Side chains at the interface between a nanobody and Ribonuclease 3

The target is the RNase III domain of Ribonuclease 3 from Nitrosomonas europaea: YAVFLQKLGYTFKQPDLLREALTHRSLGFPNNERFEFLGDSVLNCAVSTLLFKRFPSLPEGDLTRLRANFVNQQALHRLASALGIGELILLGEGERKSGGHHRPSILANAVEAIIGAIYLESG

The starting binder is a 117-residue nanobody: QLQLVESGGGLVQAGGSLRLSCTASGSTYIMGWFRQGPGKEREFVASINVEIGNTYYVDSVKGRFTISRDNAKNTLYLQMNSLKSEDTAVYYCAAMANSDSDSWTHWGKGTRVTVSS

The two are predicted to dock like this:
């Protein structure tokens, strides 16, 4: 975790929040699905705010299209891979045997779940 | 149409080494190796992200197998050292062609590895 925490730039006061955010549903409950739900909203809000301020002349349709490029599965999977999240994800045996540690949806969802966990702790 | 062709399988004594190759006919996003032993389900062995280069291994092969890629030849390798009888399997090259699919969409026909005791 130490190298990952340095790259993330955030220190959890409750390390259980990070562990839960890294727990895929293939391990059962608790898992990161609720954190992903929250983190999706937080991420979209943050990116929307940045785009609104950066591009004051773009109409809403163009802003929506541009936001999708920053928060889509490919973008989040690239971010997760650069952060080394694939090595940290906790997977059930069936998911591990099918190569889940590089699966784009699992890694992208973990990024959102970590964002959700950070938001819960820091507001 | 993306095609994957494996080679390098064979018979080897326990403790020995083999290198498997897989040549891809087009671009790929993630490449990997799976294997299917006698009477077993096909299982993940190792994978590499083609763009970033990060790798992942199943625990049973960590430290013994190395996945790598030659960009000039569009070829994936699996260097297998310290082979055990449990490594006997048909080895399949697999690829995710892009991040839109969340699955291993392309597969080779496999190359057989037999480890004798």
């Amino acid at each position: 975790y130490a190298v990952f925490l340095q790259k993330l730039g955030y220190t959890f006061k409750q390390p259980d929040l990070l562990r839960e955010a890294l727990t895929h549903r293939s391990l059962g409950f608790p898992n990161n699905e609720r954190f992903e739900f929250l983190g999706d909203s937080v991420l979209n809000c943050a990116v929307s705010t940045l785009l609104f301020k950066r591009f004051p002349s773009l109409p809403e349709g163009d802003l929506t299209r541009l936001r999708a490029n920053f928060v889509n599965q490919q973008a989040l999977h690239r971010l997760a891979s650069a952060l080394g999240i694939g090595e940290l994800i906790l997977l059930g045996e069936g998911e591990r045997k099918s190569g889940g540690h590089h699966r784009p949806s699992i890694l992208a969802n973990a990024v959102e779940a970590i964002i959700g966990a950070i938001y819960l702790e820091s507001g | 149409q993306l095609q994957l062709v494996e080679s390098g399988g064979g018979l080897v004594q326990a403790g020995g080494s083999l290198r498997l190759s897989c040549t891809a006919s087009g671009s790929t996003y993630i490449m990997g190796w799976f294997r299917q032993g006698p009477g077993k389900e096909r299982e993940f062995v190792a994978s590499i992200n083609v763009e970033i280069g990060n790798t992942y291994y199943v625990d049973s092969v960590k430290g013994r197998f190395t996945i790598s890629r030659d960009n000039a030849k569009n070829t994936l390798y699996l260097q297998m050292n310290s082979l055990k009888s449990e490594d006997t399997a048909v080895y399949y090259c697999a690829a995710m062609a892009n991040s839109d699919s969340d699955s291993w969409t392309h597969w080779g026909k496999g190359t057989r590895v037999t480890v004798s005791s």

Residues are numbered sequentially along each chain, not by an antibody scheme. The site includes a helical stretch of the target from Gln73 to Glu87 and a segment from Arg96 to Ser105, where a loop presents His101, His102 and Arg103. All structures and outcomes here are computed, and none comes from an experiment. Each round makes replacements in the best design so far, called the template.

The first round combines N49I/S99V, and with both in place the binder is predicted to bind better. In the binder's CDR2 loop, Asn49 only grazes the target, whereas Ile49 rests against His77 and His102. In CDR3, Val99 keeps serine's backbone hydrogen bond to target Gln73 and its contact with Gln74, and adds packing against Gln73 and Pro104. Both replacements add nonpolar surface, though this round cannot divide the credit. The pair enters the template.

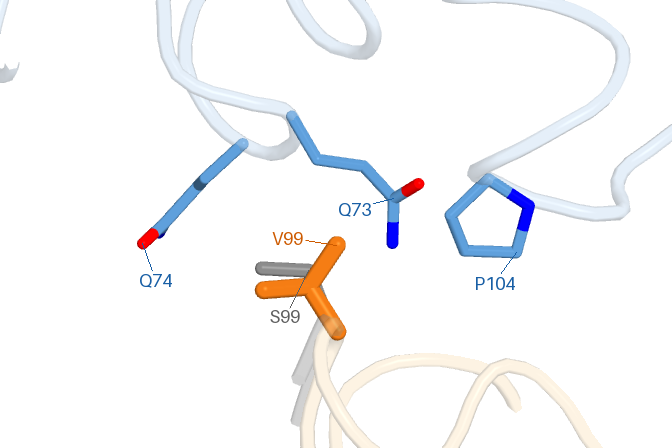
S99V beside target Gln73, Gln74 and Pro104, with the old side chain gray, the new one orange and target residues blue. Each close-up shows one of several predicted models, with close polar atoms joined by dashes; only those that persist from model to model count as bonds in the text.

For S47L, the model reports greatly impaired binding. Binder Ser47 hydrogen-bonds to target His102, and with leucine there the complex has no reliable pose. Leucine cannot make that bond and may be too bulky for the space, so the template keeps serine.

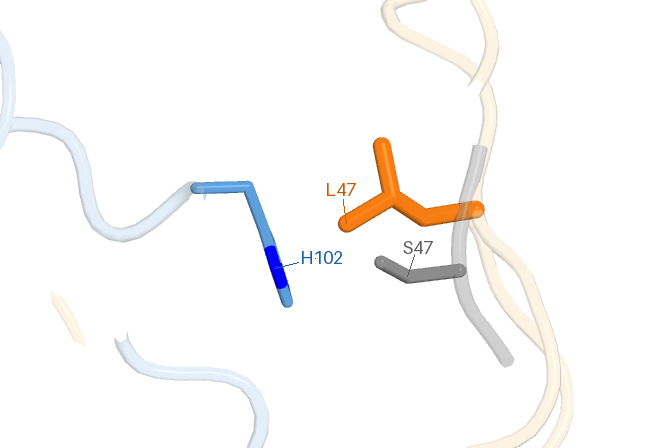
S47L beside target His102.

Computationally, the binder carrying V99Q binds less well than the template. Glutamine forms hydrogen bonds to target Gln74 and Arg78, but gives up valine's backbone bond to Gln73 and its packing against Gln73 and Pro104. Bonds from a flexible side chain may be poor compensation for a well-seated backbone. Val99 stays.

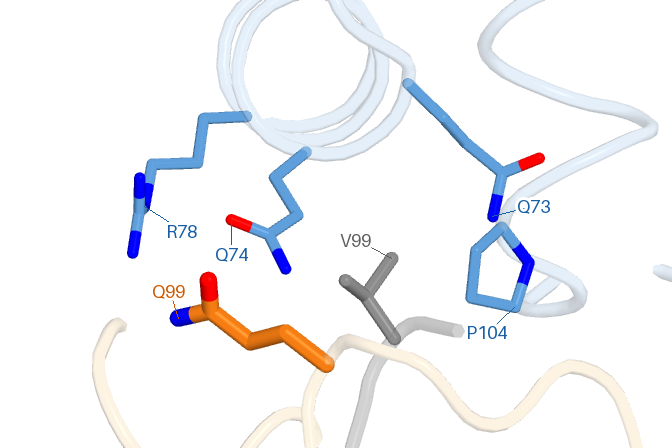
V99Q with target Gln73, Gln74, Arg78 and Pro104.

With V99N in place, the binder is expected to bind worse. The shorter amide also hydrogen-bonds to target Gln74 while losing the same contacts with Gln73 and Pro104. Glutamine's length is therefore unlikely to be the whole problem, and valine remains.

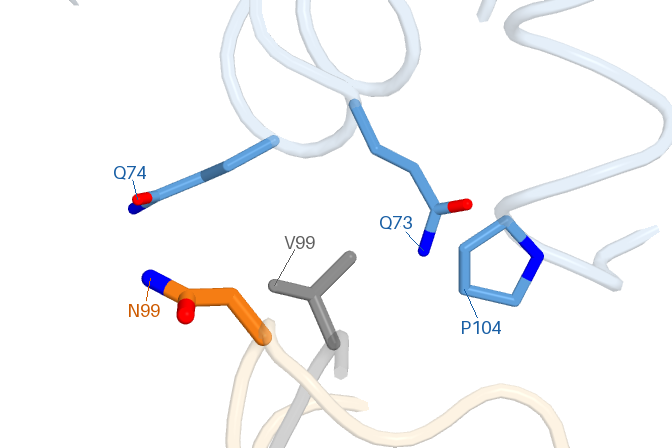
V99N with target Gln73, Gln74 and Pro104.

The prediction for Y56A is much weaker binding. Binder Tyr56, at the edge of CDR2, lies against target Glu87, His101 and His102 and hydrogen-bonds to His101. Alanine retains only the His102 contact. A new salt bridge from binder Asp59 to target Arg96 apparently cannot make up for the missing ring, and the template is unchanged.

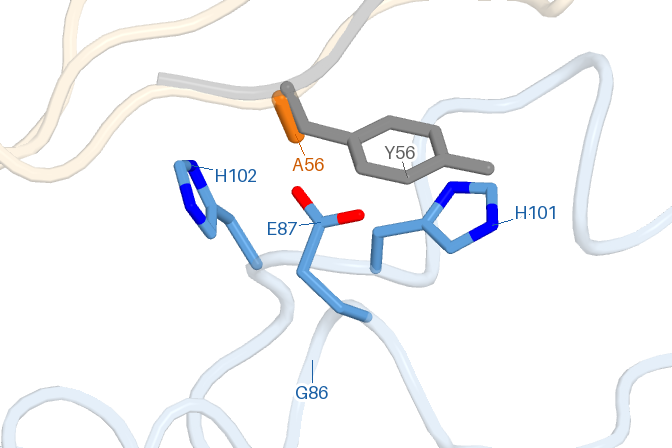
Y56A with target Gly86, Glu87, His101 and His102.

In the model, the binder carrying I49N compares unfavorably with the template. Asparagine still touches target His102 but loses His77, and binder Tyr56 loses its hydrogen bond to His101. Because Val99 is still present, this reversal isolates a benefit of Ile49, probably the fit of its nonpolar side chain against both histidine rings. Isoleucine stays.

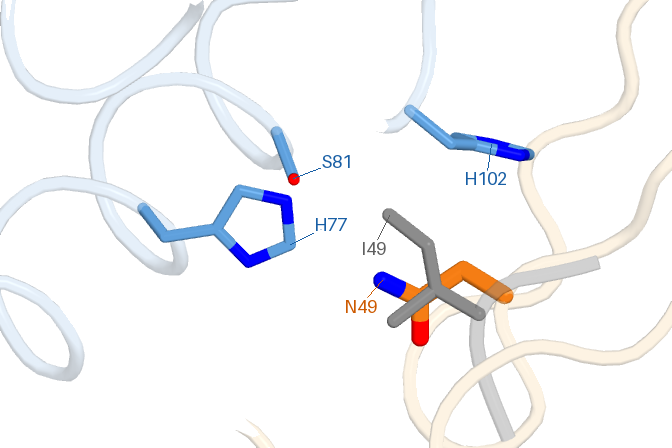
I49N with target His77, Ser81 and His102.

With Y56N in place, predicted binding is far worse. No dependable pose emerges, so there are no new contacts to compare. Asparagine can form hydrogen bonds, but like alanine it lacks the broad ring that spans target Glu87, His101 and His102. That shared loss suggests the ring matters, and Tyr56 is retained.

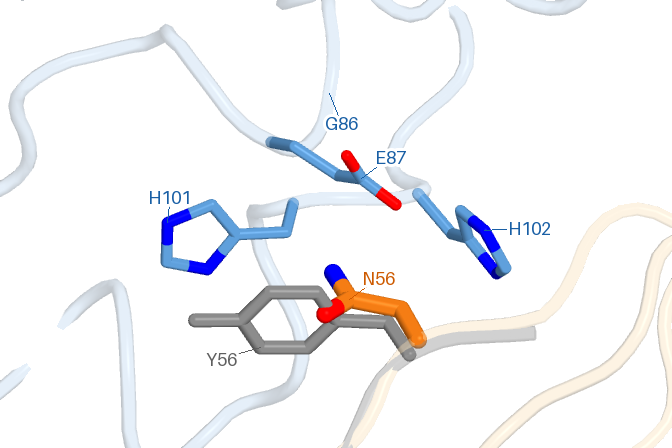
Y56N with target Gly86, Glu87, His101 and His102.

For E51W, the model reports improved binding. Glu51 in the binder's CDR2 makes a salt bridge with target Arg78, and tryptophan packs against that arginine instead. Neighboring binder Ile52 also gains contact with target Ser81 and Ala82. An exposed salt bridge competes with water, so covering the arginine with a large aromatic ring may be worth more. Trp51 joins the template.

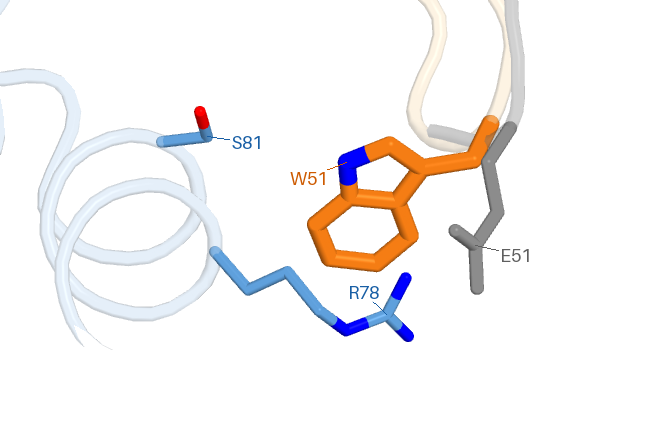
E51W with target Arg78 and Ser81.

Computationally, the binder carrying W51E/N54S binds far less well than the template. The salt bridge to target Arg78 returns, and binder Ile52 shifts from Ser81 and Ala82 to Arg78. Meanwhile, binder Ser54 lacks the hydrogen bond that Asn54 makes to the backbone of target Ser81. Giving up tryptophan presumably explains part of the drop, and the missing bond may add to it. Neither replacement is kept.

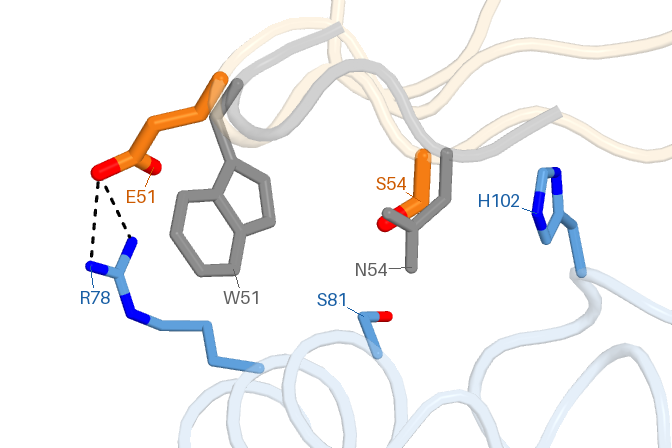
W51E/N54S with target Arg78, Ser81 and His102.

With I52Q in place, the binder is expected to bind much worse. Ile52 sits against Ser81 and Ala82 on the target helix. Glutamine still touches Ser81 and even bonds to its backbone, but loses Ala82, while binder Tyr56 loses its packing against target His102. This patch seems to prefer a branched nonpolar partner, and Ile52 stays.

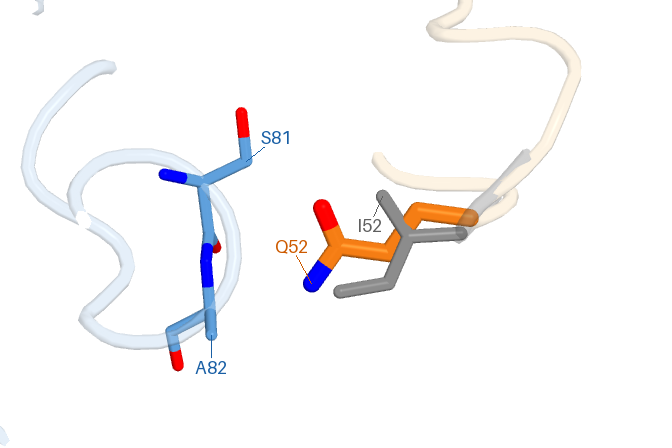
I52Q with target Ser81 and Ala82.

The prediction for N54I is impaired binding. Isoleucine only brushes target Ser81 and His102 and, like serine at this position, lacks asparagine's bond to the Ser81 backbone. That loss probably outweighs a new salt bridge between binder Glu41 and target Lys97. The template keeps Asn54.

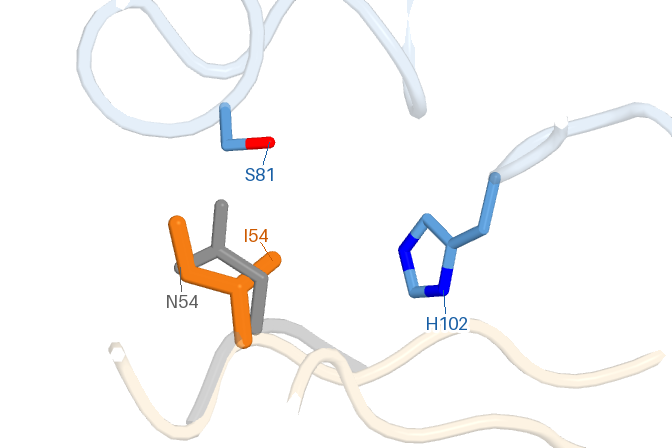
N54I with target Ser81 and His102.

In the model, the binder carrying D102S falls far behind the template. Asp102 in the binder's CDR3 nestles against target Arg103 and Ser105, making a backbone hydrogen bond with Arg103 and bonding to both the backbone and side chain of Ser105. The serine variant cannot be placed with confidence. Its short, neutral side chain probably cannot sustain this network, so aspartate remains.

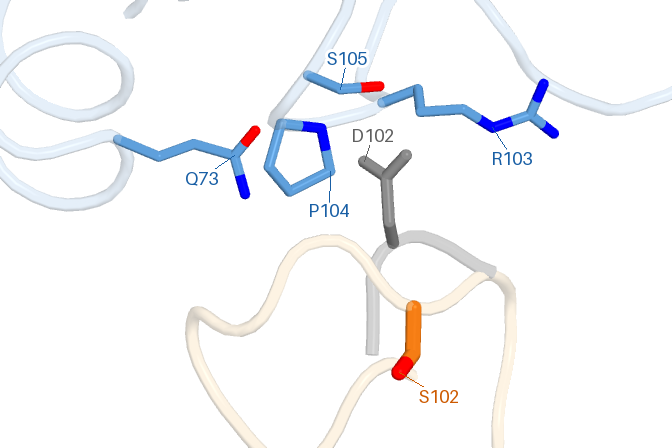
D102S with target Gln73, Arg103, Pro104 and Ser105.

With V99P in place, predicted binding is slightly better. Proline keeps the backbone bond to target Gln73 and the contact with Gln74, but loses the packing that valine makes against His77 and Pro104 in this template. The contacts do not explain the gain, though proline may stiffen CDR3 in a useful shape. Pro99 is carried forward.

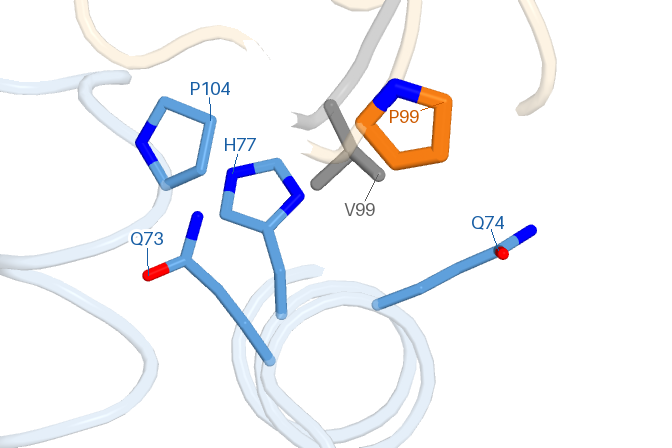
V99P with target Gln73, Gln74, His77 and Pro104.

For D102F, the model reports greatly impaired binding. The resulting pose is too uncertain to interpret. Phenylalanine is bulky and cannot reproduce aspartate's side-chain hydrogen bonds to target Ser105. Together with the serine result, this suggests a need for the compact carboxylate, and Asp102 stays.

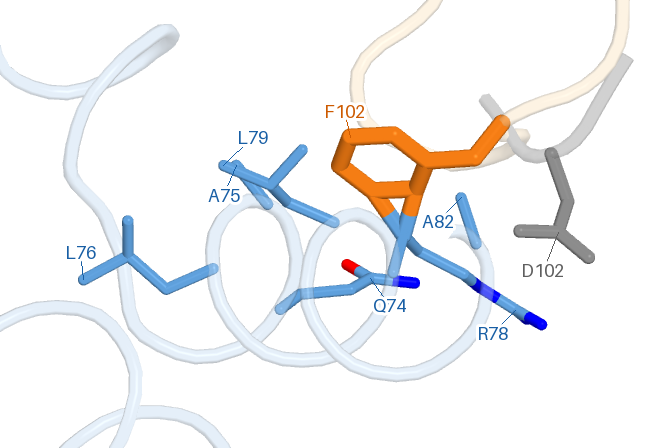
D102F, with the old binder laid onto the new pose, beside target Gln74, Ala75, Leu76, Arg78, Leu79 and Ala82.

The best design of the series carries N49I/E51W/S99P relative to the start. Its interface is confidently modelled, and it is predicted to bind far better than the starting nanobody.

Its sequence is: QLQLVESGGGLVQAGGSLRLSCTASGSTYIMGWFRQGPGKEREFVASIIVWIGNTYYVDSVKGRFTISRDNAKNTLYLQMNSLKSEDTAVYYCAAMANPDSDSWTHWGKGTRVTVSS

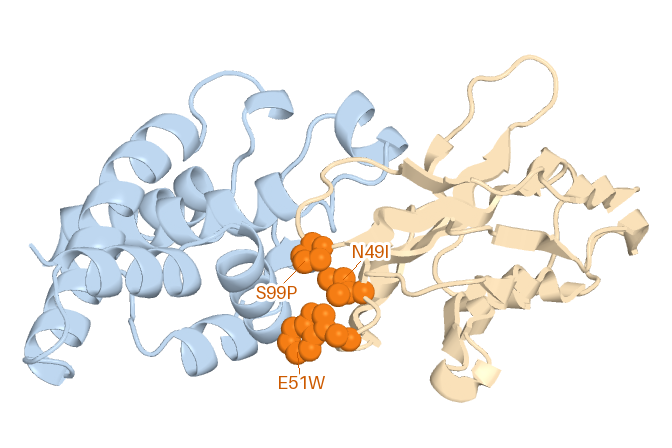
The final complex, with the target pale blue, the binder pale orange and side chains that differ from the start as orange spheres.

Along the target's helical face, the predictions favor nonpolar binder side chains: isoleucine at 49 against His77 and His102, tryptophan at 51 against Arg78, and isoleucine at 52 against Ser81 and Ala82. At 99 they favor proline, with valine close behind, both preserving the backbone bond to target Gln73.

They also favor keeping specific polar partners on the binder: Ser47 for target His102, Asn54 for the Ser81 backbone, Asp102 for Arg103 and Ser105, and the aromatic Tyr56 for Glu87 and the loop histidines. Binder Tyr29, Phe44 and Trp104 hydrogen-bond to target His77, Lys97 and Ser98 respectively, though no round tests them.

The predictions argue against amides at binder positions 49, 52 and 99, small replacements for Tyr56, serine at 102, and large nonpolar groups at 47, 54 or 102. On this target, a new hydrogen bond appears to be a poor trade when it costs close packing or an established backbone bond.